The target was an SCP domain-containing protein.

Target sequence: MSPLSRFPLLSMFLLFIPQSFSSSVHNTTQPTNQTIYLSKSLCFSCLSDALEFLYAHNLVRLTHWELPLVWDPQLAAYASWWAGQRKSDCRLQHSFPEGGFELGENIFWGGGSDWKPKDAVWAWAGEEKDYLYETNACVPGQVCGHYTQIVWRSTRRVGCARTVCEDGDVFMTCNYYPPGNVVGERPY

Starting minibinder sequence: MSENMITWDVEAELRPDGFRITIIITSANGREYYHSPILSVAEFREAIERLRKIRDSGALDARILREFVASQLEVFEKALALKEQ

Folding the sequences together gives this model.
Amino acid sequence: MSPLSRFPLLSMFLLFIPQSFSSSVHNTTQPTNQTIYLSKSLCFSCLSDALEFLYAHNLVRLTHWELPLVWDPQLAAYASWWAGQRKSDCRLQHSFPEGGFELGENIFWGGGSDWKPKDAVWAWAGEEKDYLYETNACVPGQVCGHYTQIVWRSTRRVGCARTVCEDGDVFMTCNYYPPGNVVGERPY
Amino acid sequence: MSENMITWDVEAELRPDGFRITIIITSANGREYYHSPILSVAEFREAIERLRKIRDSGALDARILREFVASQLEVFEKALALKEQ
């Protein structure tokens, strides 16, 4: 059965709803009731998988004015091992069934081989629309825990891996330390 | 849009009751939208102070991250200055 983390496909769908902003800094000099904005473009996709994972996380965290995460090679090795375990079946399955490693974990599956690290990170971050800060809960019937882990203020380290499975689909996993999504605590 | 490029649009709307921030991050594969609630002047000032701390912390070890923080600060500082005229 497909796990709840197939929500990335739903987030990707919502991201394609047309909303156009194509402008530079626009200042009308009115003292109130105006919009200040800036547009900038930089090269991003010329990065290794590791850097693409890291910088996508950190762009999301910086929209929340949070310190960027630091790449952790031990977390990345763990993620690489788990992605390797999924290569034969590509099942969207967490690495710890119970009481295991005290790590945060986000997992992603995509049909076809063209999924890139930023696609997973943005699908996870897109769950922000389903997070209800006032009650510290997800919208009923939705998941939001991938988002809350990415923006978890006290998390410092991340390590991720991407693999193309034997069936041609893509599995990705990221691990986090200290773990987020601690019961009863808010991400920020 | 070049498949190797990412674009961000940073927007602060000045409102009678504060500010609304919108950030859009666009790549070849799609867009991410980040919308704040309406922020009071105090909340908006706190956001600026957090960004300044991050800028000055040494934690921005890549150009793309430094440029993103600089973009937010440029927009937010201009918006605050206009609001407080």

Every structure and outcome here was predicted by computer, with nothing measured in a lab.

## Mutant 1: V10D

The modeled complex suggested that V10D greatly loosened binding relative to the starting design, the first parent. Val10, in the binder's first strand, had made a backbone hydrogen bond with target Leu38. The mutant could not be placed reliably, but aspartate is charged and a poor strand former, so it may have undermined that pairing.

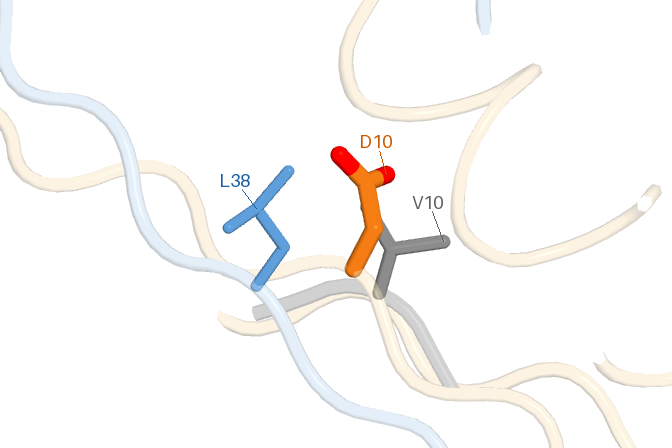
V10D beside target Leu38, with the old side chain in gray, the new one in orange and the target in blue. Dashes in these pictures mark polar contacts in a single prediction; the text counts only contacts that most of the models share.

## Mutant 2: L14H

The L14H mutant was predicted to bind about as well as the parent, and was not kept. Farther along the first strand, histidine preserved the backbone hydrogen bond with target Gln34 but lost leucine's packing against it, suggesting that this side-chain contact mattered little.

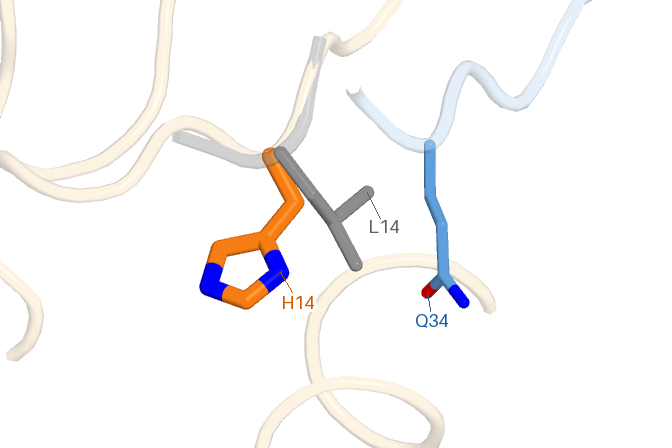
L14H beside target Gln34, with the old binder laid onto the new pose.

## Mutant 3: E11I

E11I was expected to hold the target about as tightly as the parent, which stayed in place. This first-strand side chain touched target Thr35 as glutamate and target Tyr37 as isoleucine, apparently an even trade.

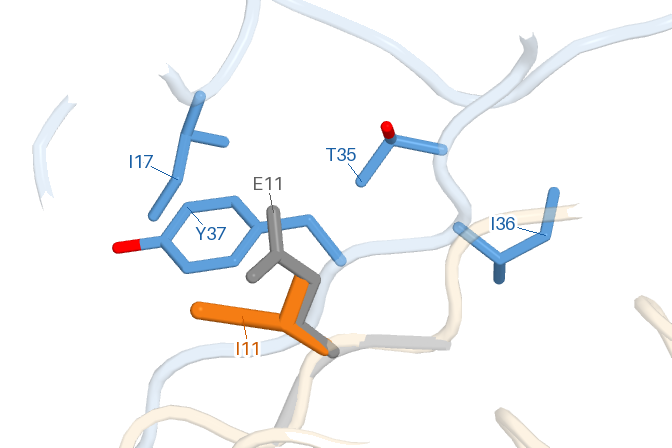
E11I with target Thr35, Ile36 and Tyr37, the old binder laid onto the new pose.

## Mutant 4: E11D+L65Y+F68Y

Modeled with the target, E11D+L65Y+F68Y appeared to be a far weaker binder than the parent and was dropped. In the binder's second helix, Leu65 had rested against target Asn58, Leu59 and Leu62, and Phe68 against target Leu59, Leu62 and Thr63. Two tyrosines may have brought too much bulk and polarity to this largely hydrophobic patch, while aspartate may have weakened the first strand. With no trustworthy pose, and three changes at once, the cause stayed open.

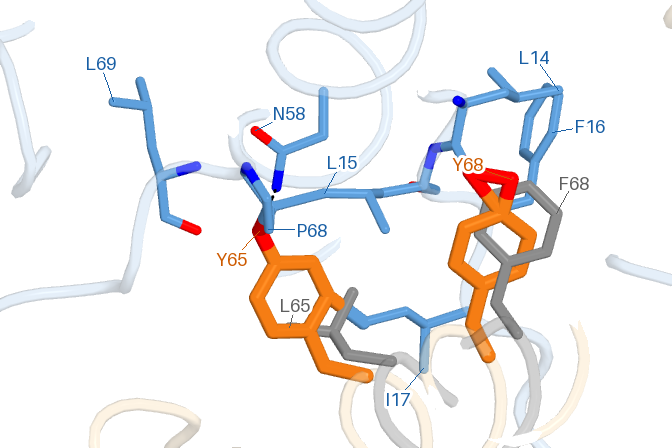
L65Y and F68Y, with target residues including Asn58, Pro68 and Leu69.

## Mutant 5: L60K

L60K in the binder sharply weakened predicted binding, so the parent stood. Leu60, in the loop between the binder's helices, had nestled against target Leu62 and Pro68. No dependable complex emerged for the mutant, but a charged lysine would plausibly be a poor partner for those nonpolar residues.

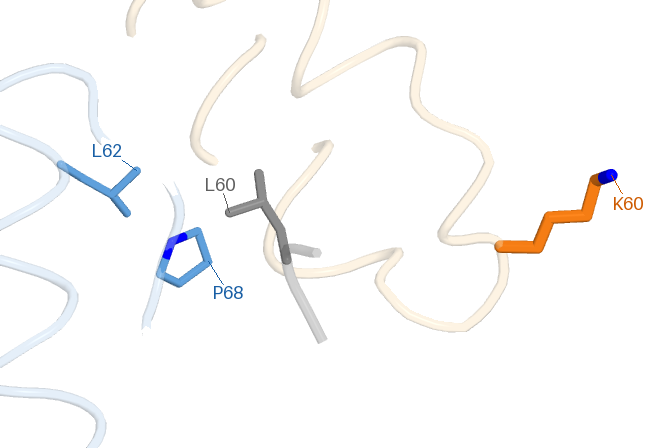
L60K laid onto the parent's pose, beside target Leu62 and Pro68.

## Mutant 6: E32S

The modeled complex indicated that E32S tightened binding, and this mutant became the parent. Position 32, in the binder's third strand, lay against target Trp122 both before and after. The gains came elsewhere: binder Ile25 reached target Leu59, binder Tyr34 reached target His64, and binder Ile54 reached target Leu67. A small, uncharged side chain may have let the binder settle more closely on the target's helices.

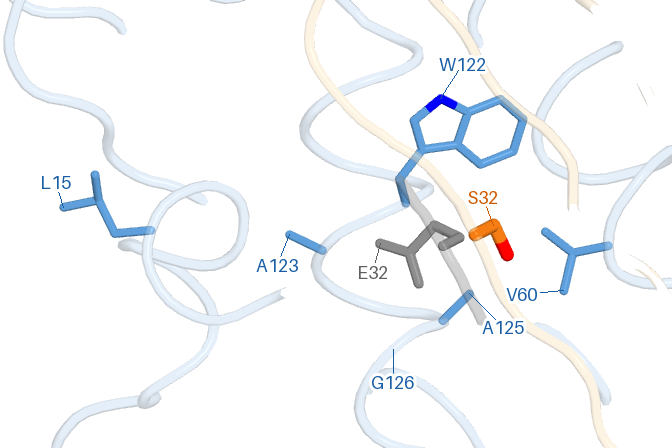
E32S with target residues including Trp122, Ala125 and Gly126.

## Mutant 7: D61S

The D61S mutant was a weaker predicted binder than its new parent and was set aside. Asp61, in the loop between the binder's helices, had only grazed target Tyr55, and serine made no consistent contact. Binder Leu65 also lost its contact with that tyrosine, so the aspartate may have helped indirectly, by positioning the start of the second helix.

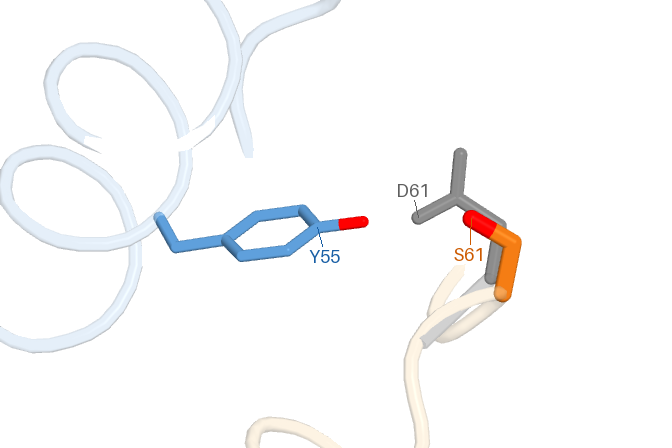
D61S beside target Tyr55.

## Mutant 8: V10L+R50P+S71N

V10L+R50P+S71N was expected to bind far less tightly than the parent and went no further. Binder Val10 had paired with the backbone of target Leu38, which Ser71 in the second helix also touched. Arg50, in the binder's first helix, had leaned on target Trp65, close to the like charge of target Arg153. Proline would remove that repulsion but tends to break helices. It was a reasonable suspect, though the mutant gave no reliable pose and none of these changes was tried alone.

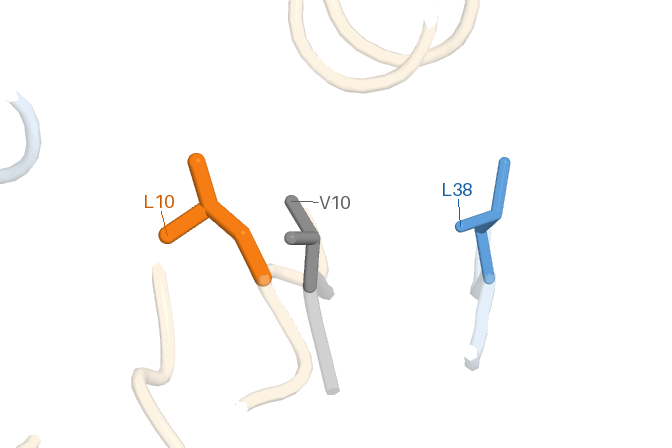
V10L laid onto the parent's pose, beside target Leu38.

## Mutant 9: S32L+L51Y+V75Y

In the modeled complex, S32L+L51Y+V75Y seemed a weaker binder, and the parent was retained. Yet each new side chain added contacts. Leu32 reached target Ala125 as well as Trp122. Tyr51, in the first helix, stayed on target Trp65 and hydrogen-bonded to the backbone of target Leu62. Tyr75, in the second helix, kept valine's contacts with target Ile36 and Leu38, bonded to the former's backbone and touched target Tyr37.

Meanwhile, binder Asp9 lost its hydrogen bond and packing with target Tyr37, and binder Ile21 left target Trp65. The larger residues may have made their contacts at the expense of the surrounding fit.

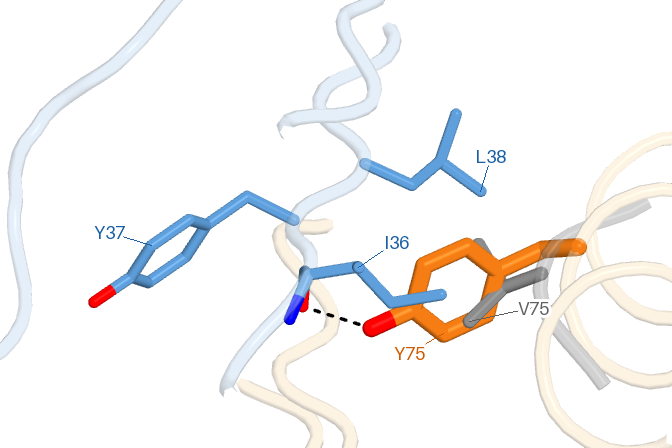
V75Y with target Ile36, Tyr37 and Leu38, the old binder laid onto the new pose.

## Mutant 10: I54Y

I54Y weakened predicted binding by a wide margin and was discarded. Ile54, in the binder's first helix, had fitted among target Leu62, Trp65, Glu66 and Leu67. Tyrosine kept only the last of these, adding packing and a hydrogen bond to the backbone of target Pro68. The binder shifted, and its Asn4 lost a backbone hydrogen bond with target Ser45. The ring was probably too large for the space isoleucine had filled.

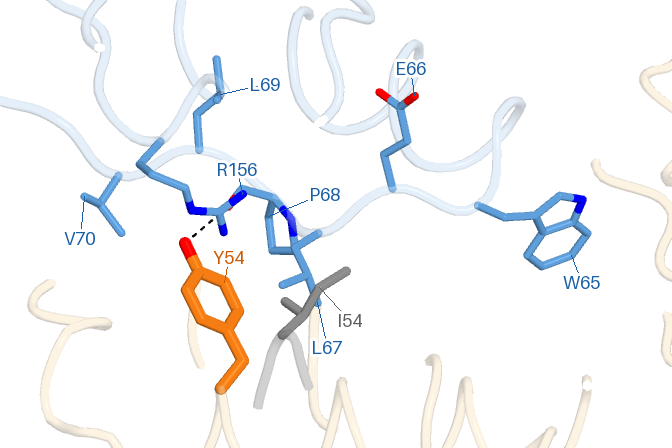
I54Y with target residues including Trp65, Glu66, Leu67 and Pro68.

## Mutant 11: E11P+Y34M+L51Y

Modeling suggested that E11P+Y34M+L51Y loosened binding greatly, leaving the parent in place. Binder Pro11 touched target Tyr37 instead of Thr35, but proline lacks a backbone NH and generally suits strands poorly. In the third strand, Met34 kept tyrosine's contact with target Thr63 while losing His64 and Glu128. Binder Tyr51 again lay on target Trp65 and bonded to the backbone of target Leu62. Binder Asp9 and Ile21 lost the same contacts as in mutant 9, hinting that the shared L51Y disturbed them, although its part in the outcome was not isolated.

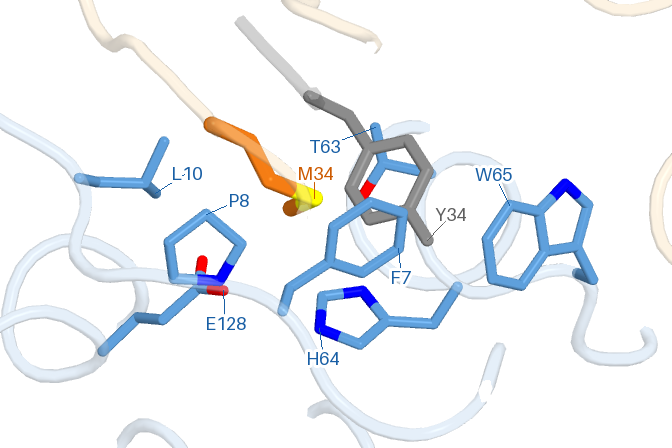
Y34M with target residues including Thr63, His64 and Glu128.

## Mutant 12: E11I+R15N+N29H

The E11I+R15N+N29H mutant was a stronger predicted binder and took over as parent. Binder Ile11 again exchanged target Thr35 for Tyr37, a swap that had made little difference alone. In the binder's loops, Asn15 gave up arginine's faint contact with target Asn33, while His29 brushed target Asp114 and Asp119, as asparagine had, along with target Leu10. These contacts did not explain the gain.

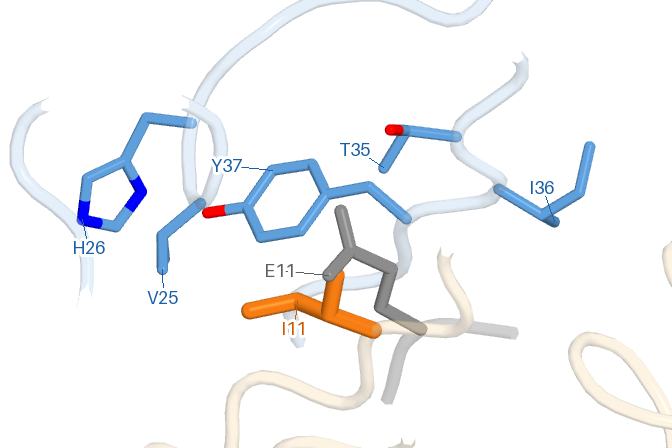
E11I with target residues including Thr35, Ile36 and Tyr37.

## Mutant 13: H35N+L39F+L65I

H35N+L39F+L65I was expected to hold the target much less tightly than the parent and was not kept. In the third strand, Asn35 lost histidine's marginal contacts with target Ser20 and Phe21. In the following loop, Phe39 packed against target Trp65, which leucine had only skimmed. Binder Ile65 kept leucine's partners and added target Tyr55.

However, binder Ile21, Leu60 and Ile64 lost contact with target Trp65, Leu62 and Leu42, respectively. The new shapes may have disrupted neighboring hydrophobic packing, though no single change could be blamed.

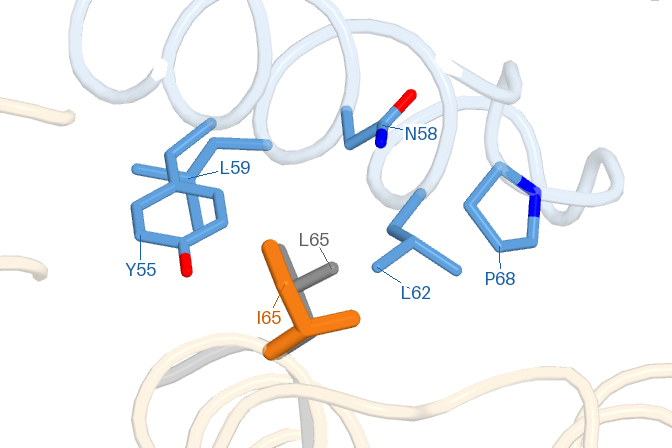
L65I with target Tyr55, Asn58, Leu59, Leu62 and Pro68.

## Mutant 14: L51E

Modeled with the target, L51E looked like a far weaker binder, and the parent stood. Glutamate still lay against target Trp65, as leucine had, while that tryptophan lost binder Ile21 and gained binder Tyr34. The likely cost was placing a negative charge in the hydrophobic cluster around the ring.

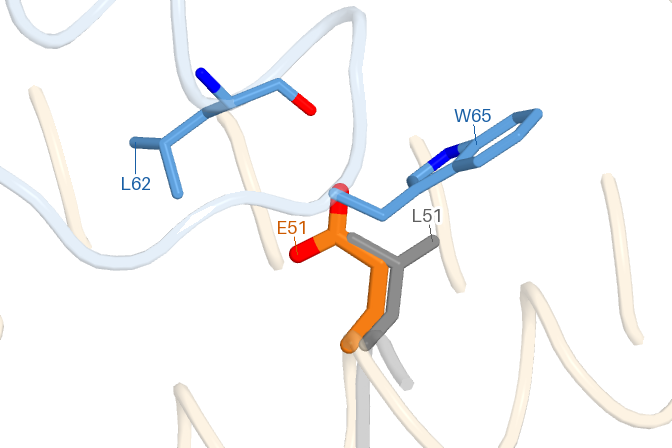
L51E beside target Leu62 and Trp65.

## Mutant 15: I11E+H29N+Y34R

I11E+H29N+Y34R strengthened predicted binding over the parent and was carried forward. Two changes restored starting residues: binder Glu11 returned to target Thr35, and binder Asn29 hydrogen-bonded to target Asp119, which histidine had only brushed. Arg34 gave up tyrosine's packing on target Thr63 and His64 and just reached target Glu128.

Nearby, binder Arg31 gained packing on target Trp115 and a salt bridge with target Asp119. These gains may have outweighed the losses, which included binder Ser32 leaving target Trp122. Binder Ile21 also left target Trp65, so that loss alone was unlikely to explain the earlier setbacks.

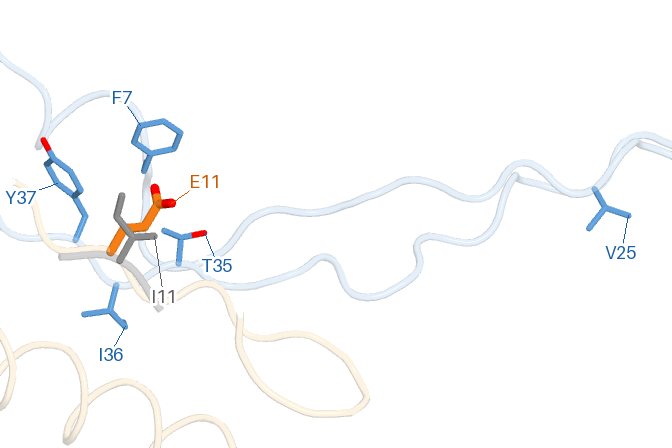
I11E with target residues including Thr35, Ile36 and Tyr37.

## What the predictions favored

The best design overall was mutant 15, which differed from the start by R15N+E32S+Y34R and was predicted to bind far more strongly. Of those changes, only E32S was tested alone.

Final sequence: MSENMITWDVEAELNPDGFRITIIITSANGRSYRHSPILSVAEFREAIERLRKIRDSGALDARILREFVASQLEVFEKALALKEQ

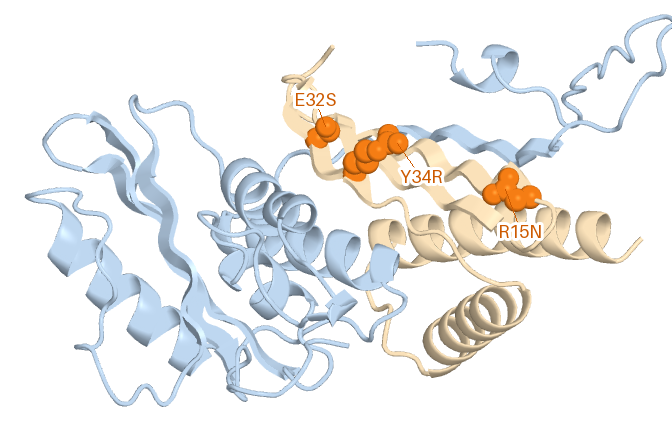
The final complex, with the target in pale blue, the binder in pale orange and the side chains that differ from the start as orange spheres.

The predictions favored a binder that paired with the target's strand, through backbone hydrogen bonds from binder positions 4, 6, 8, 10, 12 and 14 to the target stretch from Gln34 to Ser45. Strand-friendly valine suited position 10 far better than aspartate, whereas position 11 tolerated isoleucine and position 14 histidine.

They also favored closely fitted hydrophobic side chains around target Leu59, Leu62 and Trp65, supplied by binder Leu51, Ile54, Leu60, Leu65 and Phe68. Near target Trp122, small, neutral serine was preferred to glutamate at binder position 32. Polar partners completed the best model, with binder Asn29 and Arg31 engaging target Asp119, and binder Tyr33 and His35 hydrogen-bonding to target Glu128.

The clearest things to avoid were a charge at binder positions 10, 51 or 60 and a bulky ring at 54, while binder Asp61 was worth keeping despite its slight contact. Prolines in strands or helices and extra tyrosines on the helices also fared poorly, though only tested in combinations apart from I54Y. Overall, the predictions favored preserving the fit of the whole interface over adding contacts at any one side chain.